Minibinder variants against a DUF3253 domain-containing protein

The binder covers a patch of helices, loops and a short stretch of strand on a DUF3253 domain-containing protein from Dothideomycetidae. Arginines and lysines share this surface with prolines, small polar residues and a tryptophan. The binder is a helical minibinder of 88 residues. All structures and effects on binding here are computed, not measured.

Target sequence: MDEGARNTVEEHLRDFLAKREPPKTLCPSEVARALSAEELNSLGHANWRDAMPSIREVAWRLRAEGVCEVMQKGNPVPQNIHLEDITGPIRLRRPT

Starting binder sequence: MKLRKPTKKEKIDIATKIADAVFEGGKPTLENARDAIQVGVMKAKEKGLKFDFDILRIASKMLKKRNPKIAKLFNKAFKEYEKKVKSQ

Each mutant is built on and compared with the parent sequence, meaning the best design so far. Edits always refer to the binder.

1. V39Q changes a helix 2 valine that rests against target Pro89 and Arg91. The predicted call is sharply reduced binding. The mutant has no reliable placement on the target, so its contacts cannot be read. A longer, polar glutamine may fit poorly where compact valine meets the proline ring. Val39 stays.

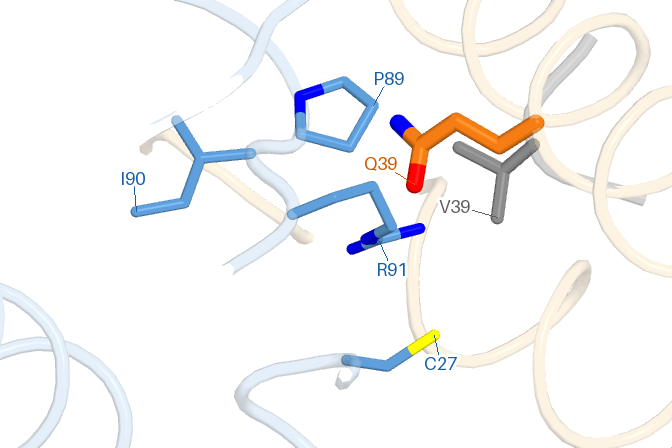
V39Q overlaid on the parent's pose, with the old side chain gray, the new one orange, and target Cys27, Pro89, Ile90 and Arg91 blue. Only one of the repeated predictions is pictured each time, with dashes for its possible hydrogen bonds; only those that persist from model to model count as bonds in the text.

2. E31D+N32Y alters two neighbours in helix 2: Glu31 forms a salt bridge with target Lys73, and Asn32 grazes the target loop from Thr87 to Pro89. In this mutant, interaction with the target is predicted to be disfavoured. Tyr32 lies against target Thr87 and Gly88, but the shorter Asp31 loses the bridge. Binder Glu24 and Met42 also lose their packing against target Arg56 and Gly74, respectively. These losses may outweigh the tyrosine's contacts, though neither edit is tested alone. Both are dropped.

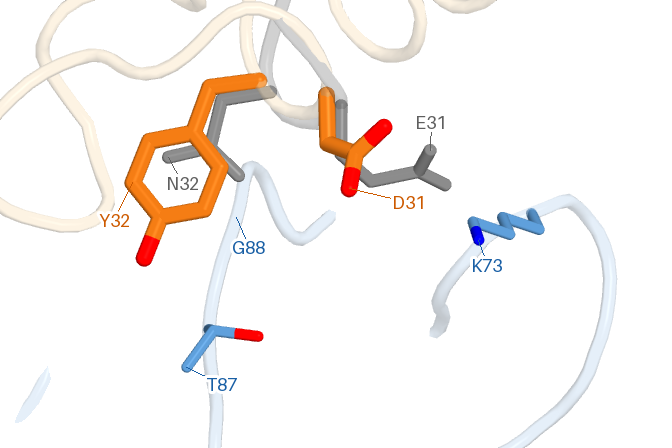
E31D+N32Y with target Lys73, Thr87 and Gly88.

3. K47N replaces a helix 2 lysine that has no lasting contact with the target. Engineered into the parent sequence, it tightens predicted binding. Asn47 only brushes target Lys24, which hardly explains the gain; the benefit may come from removing a positive charge near that lysine. K47N is carried forward.

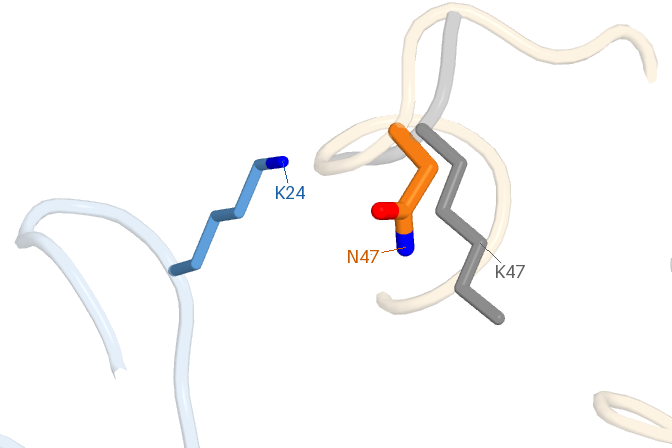
K47N with target Lys24.

4. E46R reverses a charge in helix 2. Glu46 sits against target Lys24 and Thr25, hydrogen-bonds to that threonine's backbone and side chain, and pairs with target Arg91. Where this edit is made, modelled affinity falls steeply. No dependable bound arrangement emerges. Arginine probably cannot replace the acid as a hydrogen-bond acceptor, and it brings positive charge to an already basic spot. Glu46 stays.

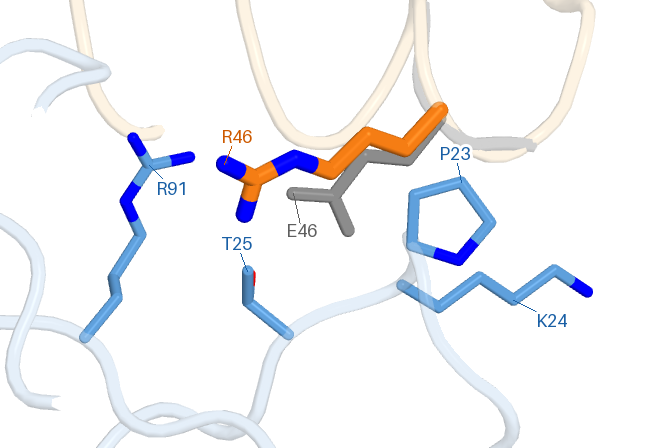
E46R overlaid on the parent's pose, with target Pro23, Lys24, Thr25 and Arg91.

5. D35L+M42E removes one acid from helix 2 and adds another. In the parent sequence, Asp35 touches target Pro89, while Met42 lies against target Lys73, Gly74 and Arg91. The computed binding call is a gain. Leu35 contacts both Lys73 and Pro89 of the target, and Glu42 makes a hydrogen bond to the target's Gly74 backbone and a salt bridge with its Arg91. Leucine plausibly suits the proline ring and the lysine's hydrocarbon stem, while glutamate suits the basic surroundings, but their contributions cannot be separated. Both join the parent sequence.

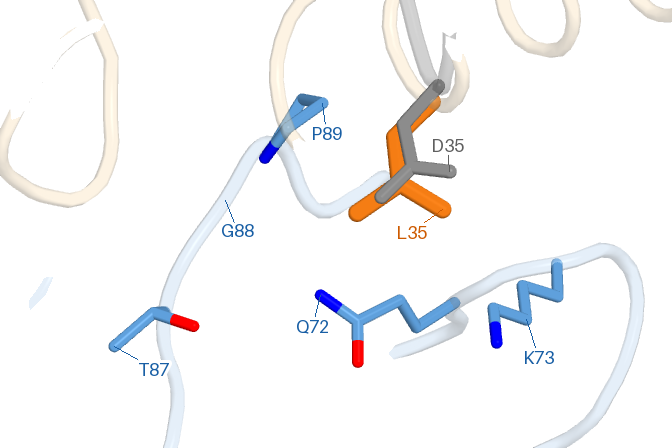
D35L with target Gln72, Lys73, Thr87, Gly88 and Pro89.

6. E24V changes the binder loop between helices 1 and 2. Glu24 nestles among target Pro28, Met52, Arg56 and Pro89, forming a salt bridge with the arginine and a hydrogen bond to the backbone of target Ile90. Once valine is in place, the binder is expected to hold the target far more loosely. The complex is too uncertain to assign contacts. Valine is short and can make neither polar interaction, which likely removes an anchor. Glu24 stays.

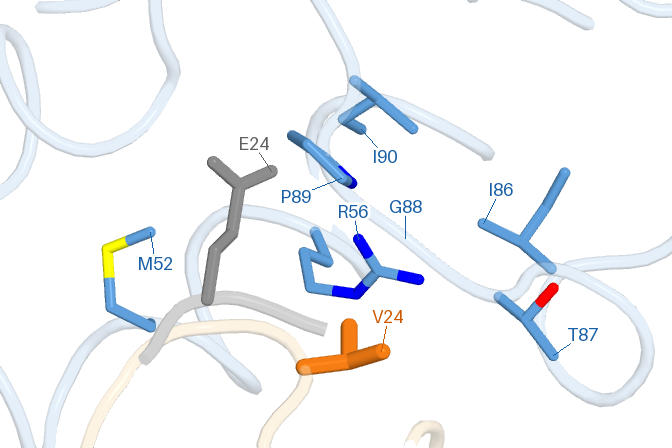
E24V with target Met52, Arg56 and the stretch from Ile86 to Ile90.

7. D20S+E24S puts serine at that same loop position and at Asp20 in helix 1. Asp20 hydrogen-bonds to target Ser29, leans on target Trp48 and forms a salt bridge with target Arg33. The prediction is greatly reduced binding, with no trustworthy docking of the mutant. Losing both arginine-paired acids is a likely cause, although the change at position 24 might be enough alone. Neither edit is kept.

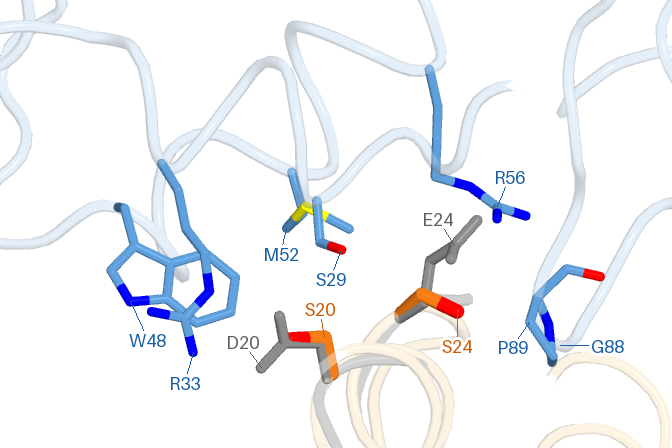
D20S+E24S overlaid on the parent's pose, with target Ser29, Arg33, Trp48, Met52, Arg56 and Pro89.

8. D20I+E31D replaces Asp20, the partner of target Ser29, Arg33 and Trp48, and shortens Glu31, which now only skims target Lys73. Under these edits, the modelled interaction is strongly disfavoured. Ile20 still meets the serine and tryptophan, but without the hydrogen bond or salt bridge, and Asp31 has no stable partner. Binder Lys17 comes away from target Cys27 and Glu30, and binder Glu24 loses its packing with target Arg56. A branched, nonpolar residue may sit badly at position 20, though E31D could share the blame. The parent sequence stands.

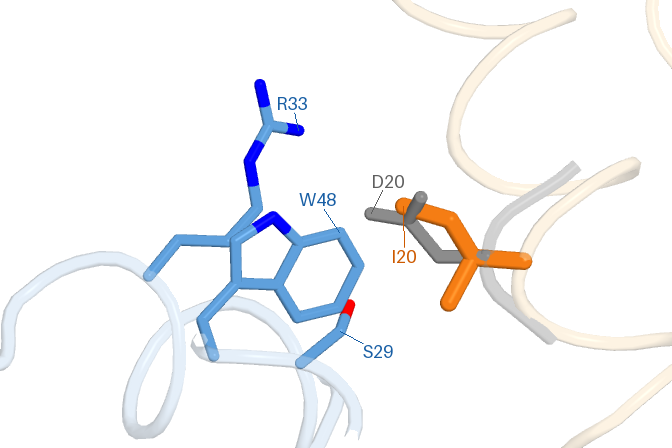
D20I with target Ser29, Arg33 and Trp48.

9. V85I slightly enlarges a helix 4 residue that makes no regular target contact. Introduced into the parent sequence, it leaves predicted binding about the same. Ile85 is also clear of the interface, as is reasonable for a conservative change far from the target. Val85 is retained.

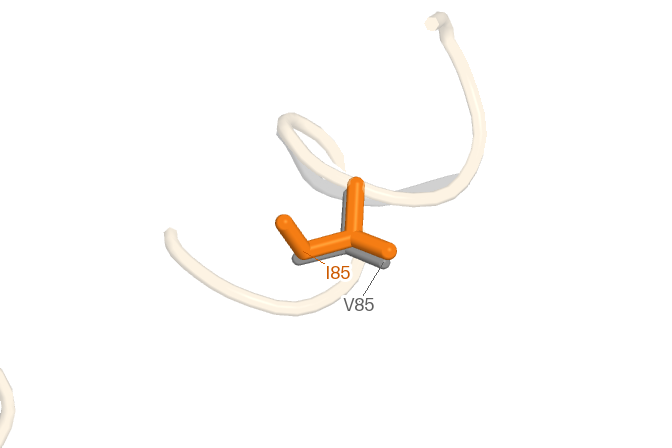
V85I, with no target residue near enough to draw.

10. D20F, on its own, puts an aromatic ring in place of the acid that engages target Ser29, Arg33 and Trp48. With this edit, computed affinity drops sharply. Phe20 touches all three and target Arg49 as well, but the hydrogen bond and salt bridge are gone. Nonpolar bulk seems a poor substitute for a small acid here, even when it reaches more of the surface. Asp20 stays.

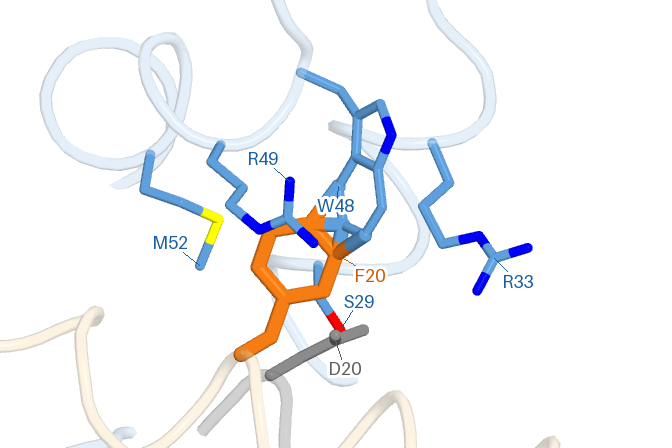
D20F with target Ser29, Arg33, Trp48, Arg49 and Met52.

11. K43I+R66E replaces two basic residues. Lys43 in helix 2 touches target Cys27, hydrogen-bonds to the backbone of target Thr25 and lies near target Arg20; Arg66 in helix 3 rests against target Arg49. The predicted binding call is a gain. Ile43 now lies along target Arg91, and Glu66 forms a salt bridge with target Arg49. Elsewhere, binder Lys17 gains a salt bridge with target Glu30, and binder Phe23 settles against target Arg49. Relief of like-charge repulsion at both sites is a plausible reason, but the credit belongs to the pair. Both edits are carried forward.

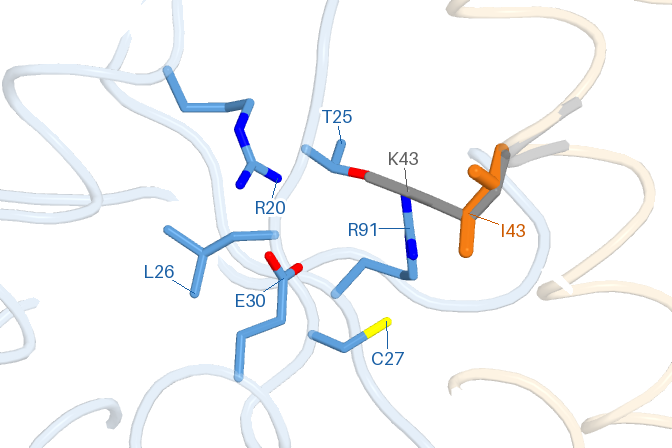
K43I with target Arg20, Thr25, Cys27, Glu30 and Arg91.

12. A19T+D20F changes adjacent residues in helix 1. Ala19 just reaches target Arg49, while Asp20 now has a backbone hydrogen bond to that arginine alongside its contacts with target Ser29, Arg33 and Trp48. Once both edits are in, the binder is predicted to bind more loosely. Thr19 makes no persistent contact, Phe20 offers packing without the polar bonds, and binder Lys17 leaves target Cys27. Given mutant 10, phenylalanine is the likelier cause. Neither edit is kept.

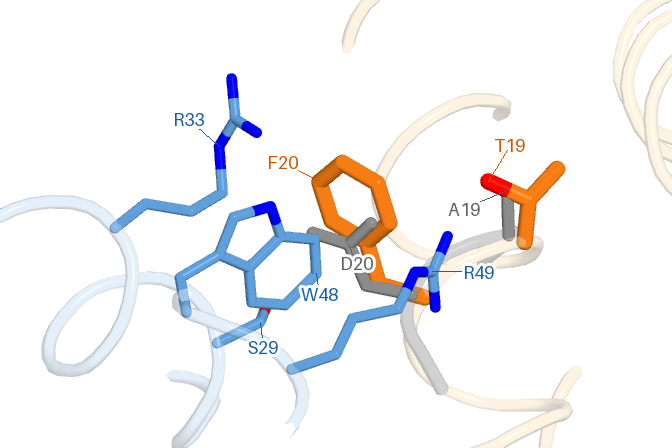
A19T+D20F with target Ser29, Arg33, Trp48 and Arg49.

13. V39D+N47T changes two helix 2 residues: Val39, against target Pro89 and Arg91, and Asn47, in glancing contact with target Lys24. The modelled call is reduced binding. Asp39 keeps both neighbours and adds a salt bridge with the arginine, while Thr47 has no lasting contact. However, binder Leu35 parts from target Lys73, and binder Glu42 loses its hydrogen bond to target Gly74. Together with mutant 1, this suggests that position 39 prefers a nonpolar side chain, although N47T may contribute. The parent sequence is unchanged.

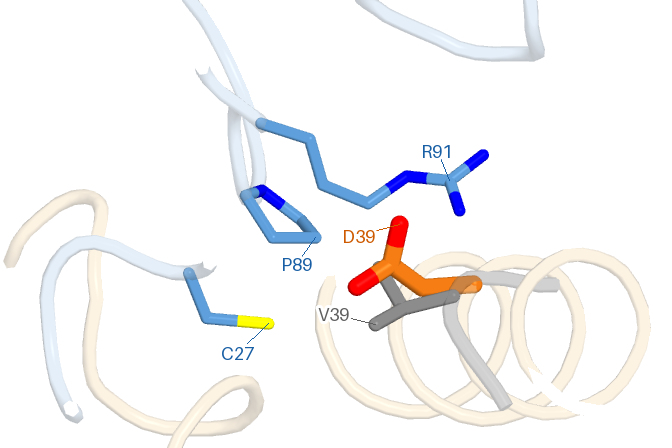
V39D with target Cys27, Pro89 and Arg91.

14. N47D turns the amide that brushes target Lys24 into an acid of similar size. In this mutant, the interaction is expected to be essentially unaffected. Asp47 does form a salt bridge with the lysine, but at the rim of an interface such a pair may barely repay the cost of displacing water. Asn47 stays.

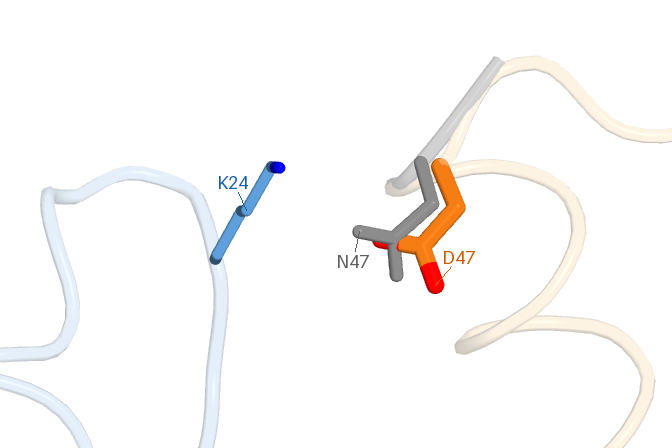
N47D with target Lys24.

15. E46W places a large aromatic group where Glu46 meets target Lys24, hydrogen-bonds to target Thr25 and pairs with target Arg91. Built into the parent sequence, it loosens computed binding. Trp46 trades all these contacts for packing against target Pro23. Binder Glu42 also loses target Lys73 and Gly74, and the salt bridge from binder Lys17 to target Glu30 disappears. As with E46R, the site appears to need the acid's polar interactions. The edit is dropped.

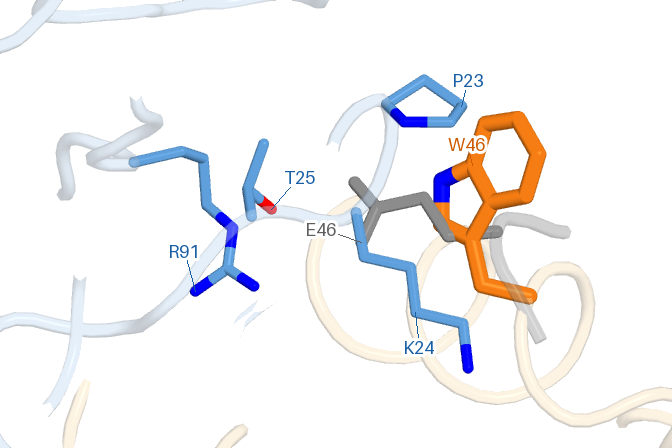
E46W with target Pro23, Lys24, Thr25 and Arg91.

16. D20G+F23W removes the helix 1 side chain that engages target Ser29, Arg33 and Trp48, and enlarges the ring resting on target Arg49. Where these edits are made, predicted affinity is roughly preserved. Gly20 makes only faint contact, and Trp23 remains on that arginine. Binder Thr16 gains packing and a backbone hydrogen bond with target Arg33, and binder Asn47 closes on target Lys24, while binder Leu35, Val39 and Glu42 each lose a contact. Glycine may allow a compensating shift that bulky residues prevent, or tryptophan may offset a loss; the pair leaves this open. The parent sequence stands.

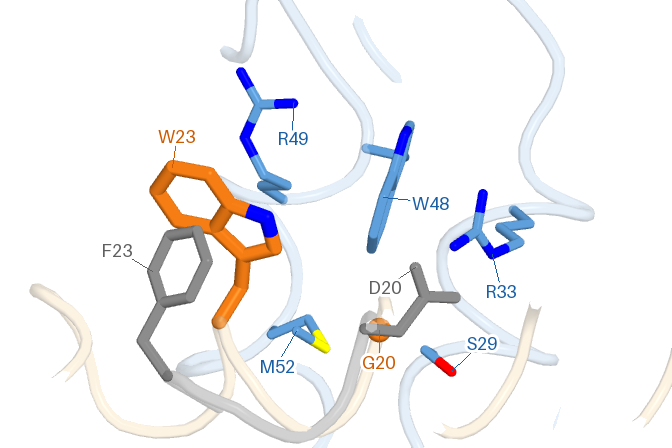
D20G+F23W with target Ser29, Arg33, Trp48, Arg49 and Met52.

17. E24D+N32D shortens the loop glutamate that reaches target Arg56 and the backbone of target Ile90, and adds a charge where Asn32 skims target Thr87 to Pro89. The computed binding call is a large loss. No bound position is predicted with confidence. Since aspartate keeps the charge, reach may matter at position 24, though an effect of N32D cannot be excluded. Neither edit is kept.

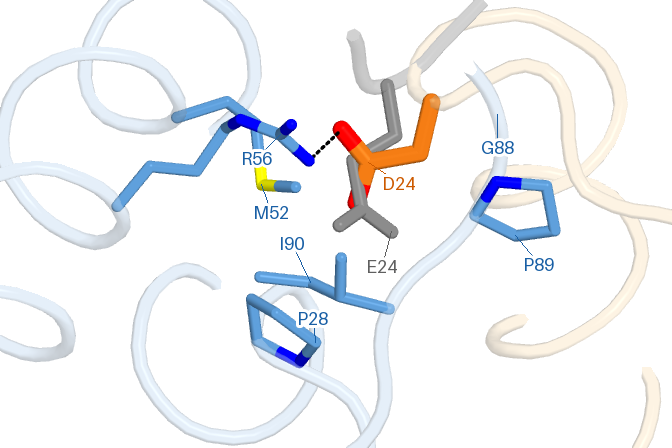
E24D with target Pro28, Met52, Arg56, Gly88, Pro89 and Ile90.

The best design overall is mutant 11, which carries D35L+M42E+K43I+K47N+R66E relative to the start. Its predicted binding is far better than that of the starting design, and its interface is modelled with confidence.

Final binder sequence: MKLRKPTKKEKIDIATKIADAVFEGGKPTLENARLAIQVGVEIAKENGLKFDFDILRIASKMLKKENPKIAKLFNKAFKEYEKKVKSQ

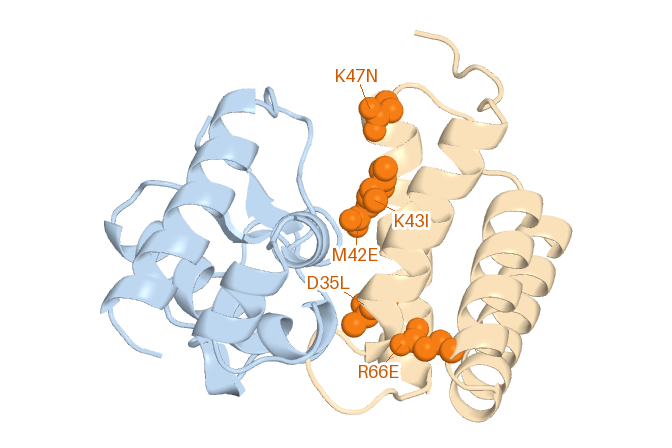
The whole final complex, with the target pale blue, the binder pale orange and the side chains that differ from the start as orange spheres.

The predictions favour a binder that meets this basic surface with well-placed acids. The clearest cases are binder Glu24, which reaches target Arg56 and the Ile90 backbone, and binder Glu46, which engages target Thr25 and Arg91. Every mutant that changes either has weaker predicted binding. Binder Asp20 suits target Ser29 and Arg33, although glycine is tolerated there together with F23W. Binder Glu42, at the target's Gly74 backbone, and binder Glu66, opposite target Arg49, are also favoured, each as part of a paired edit.

Between the acids, the predictions favour aliphatic side chains on helix 2, where binder Leu35, Val39 and Ile43 cover target Lys73, Pro89 and Arg91. On helix 1, binder Lys17 pairs with target Glu30, and binder Phe23 rests on target Arg49. The models argue against positive charge facing the target's lysines and arginines, bulky nonpolar residues at binder positions 20 and 46, shorter side chains at 24 and polar ones at 39. An added salt bridge or wider packing does not by itself improve predicted binding, particularly when established contacts are lost in exchange.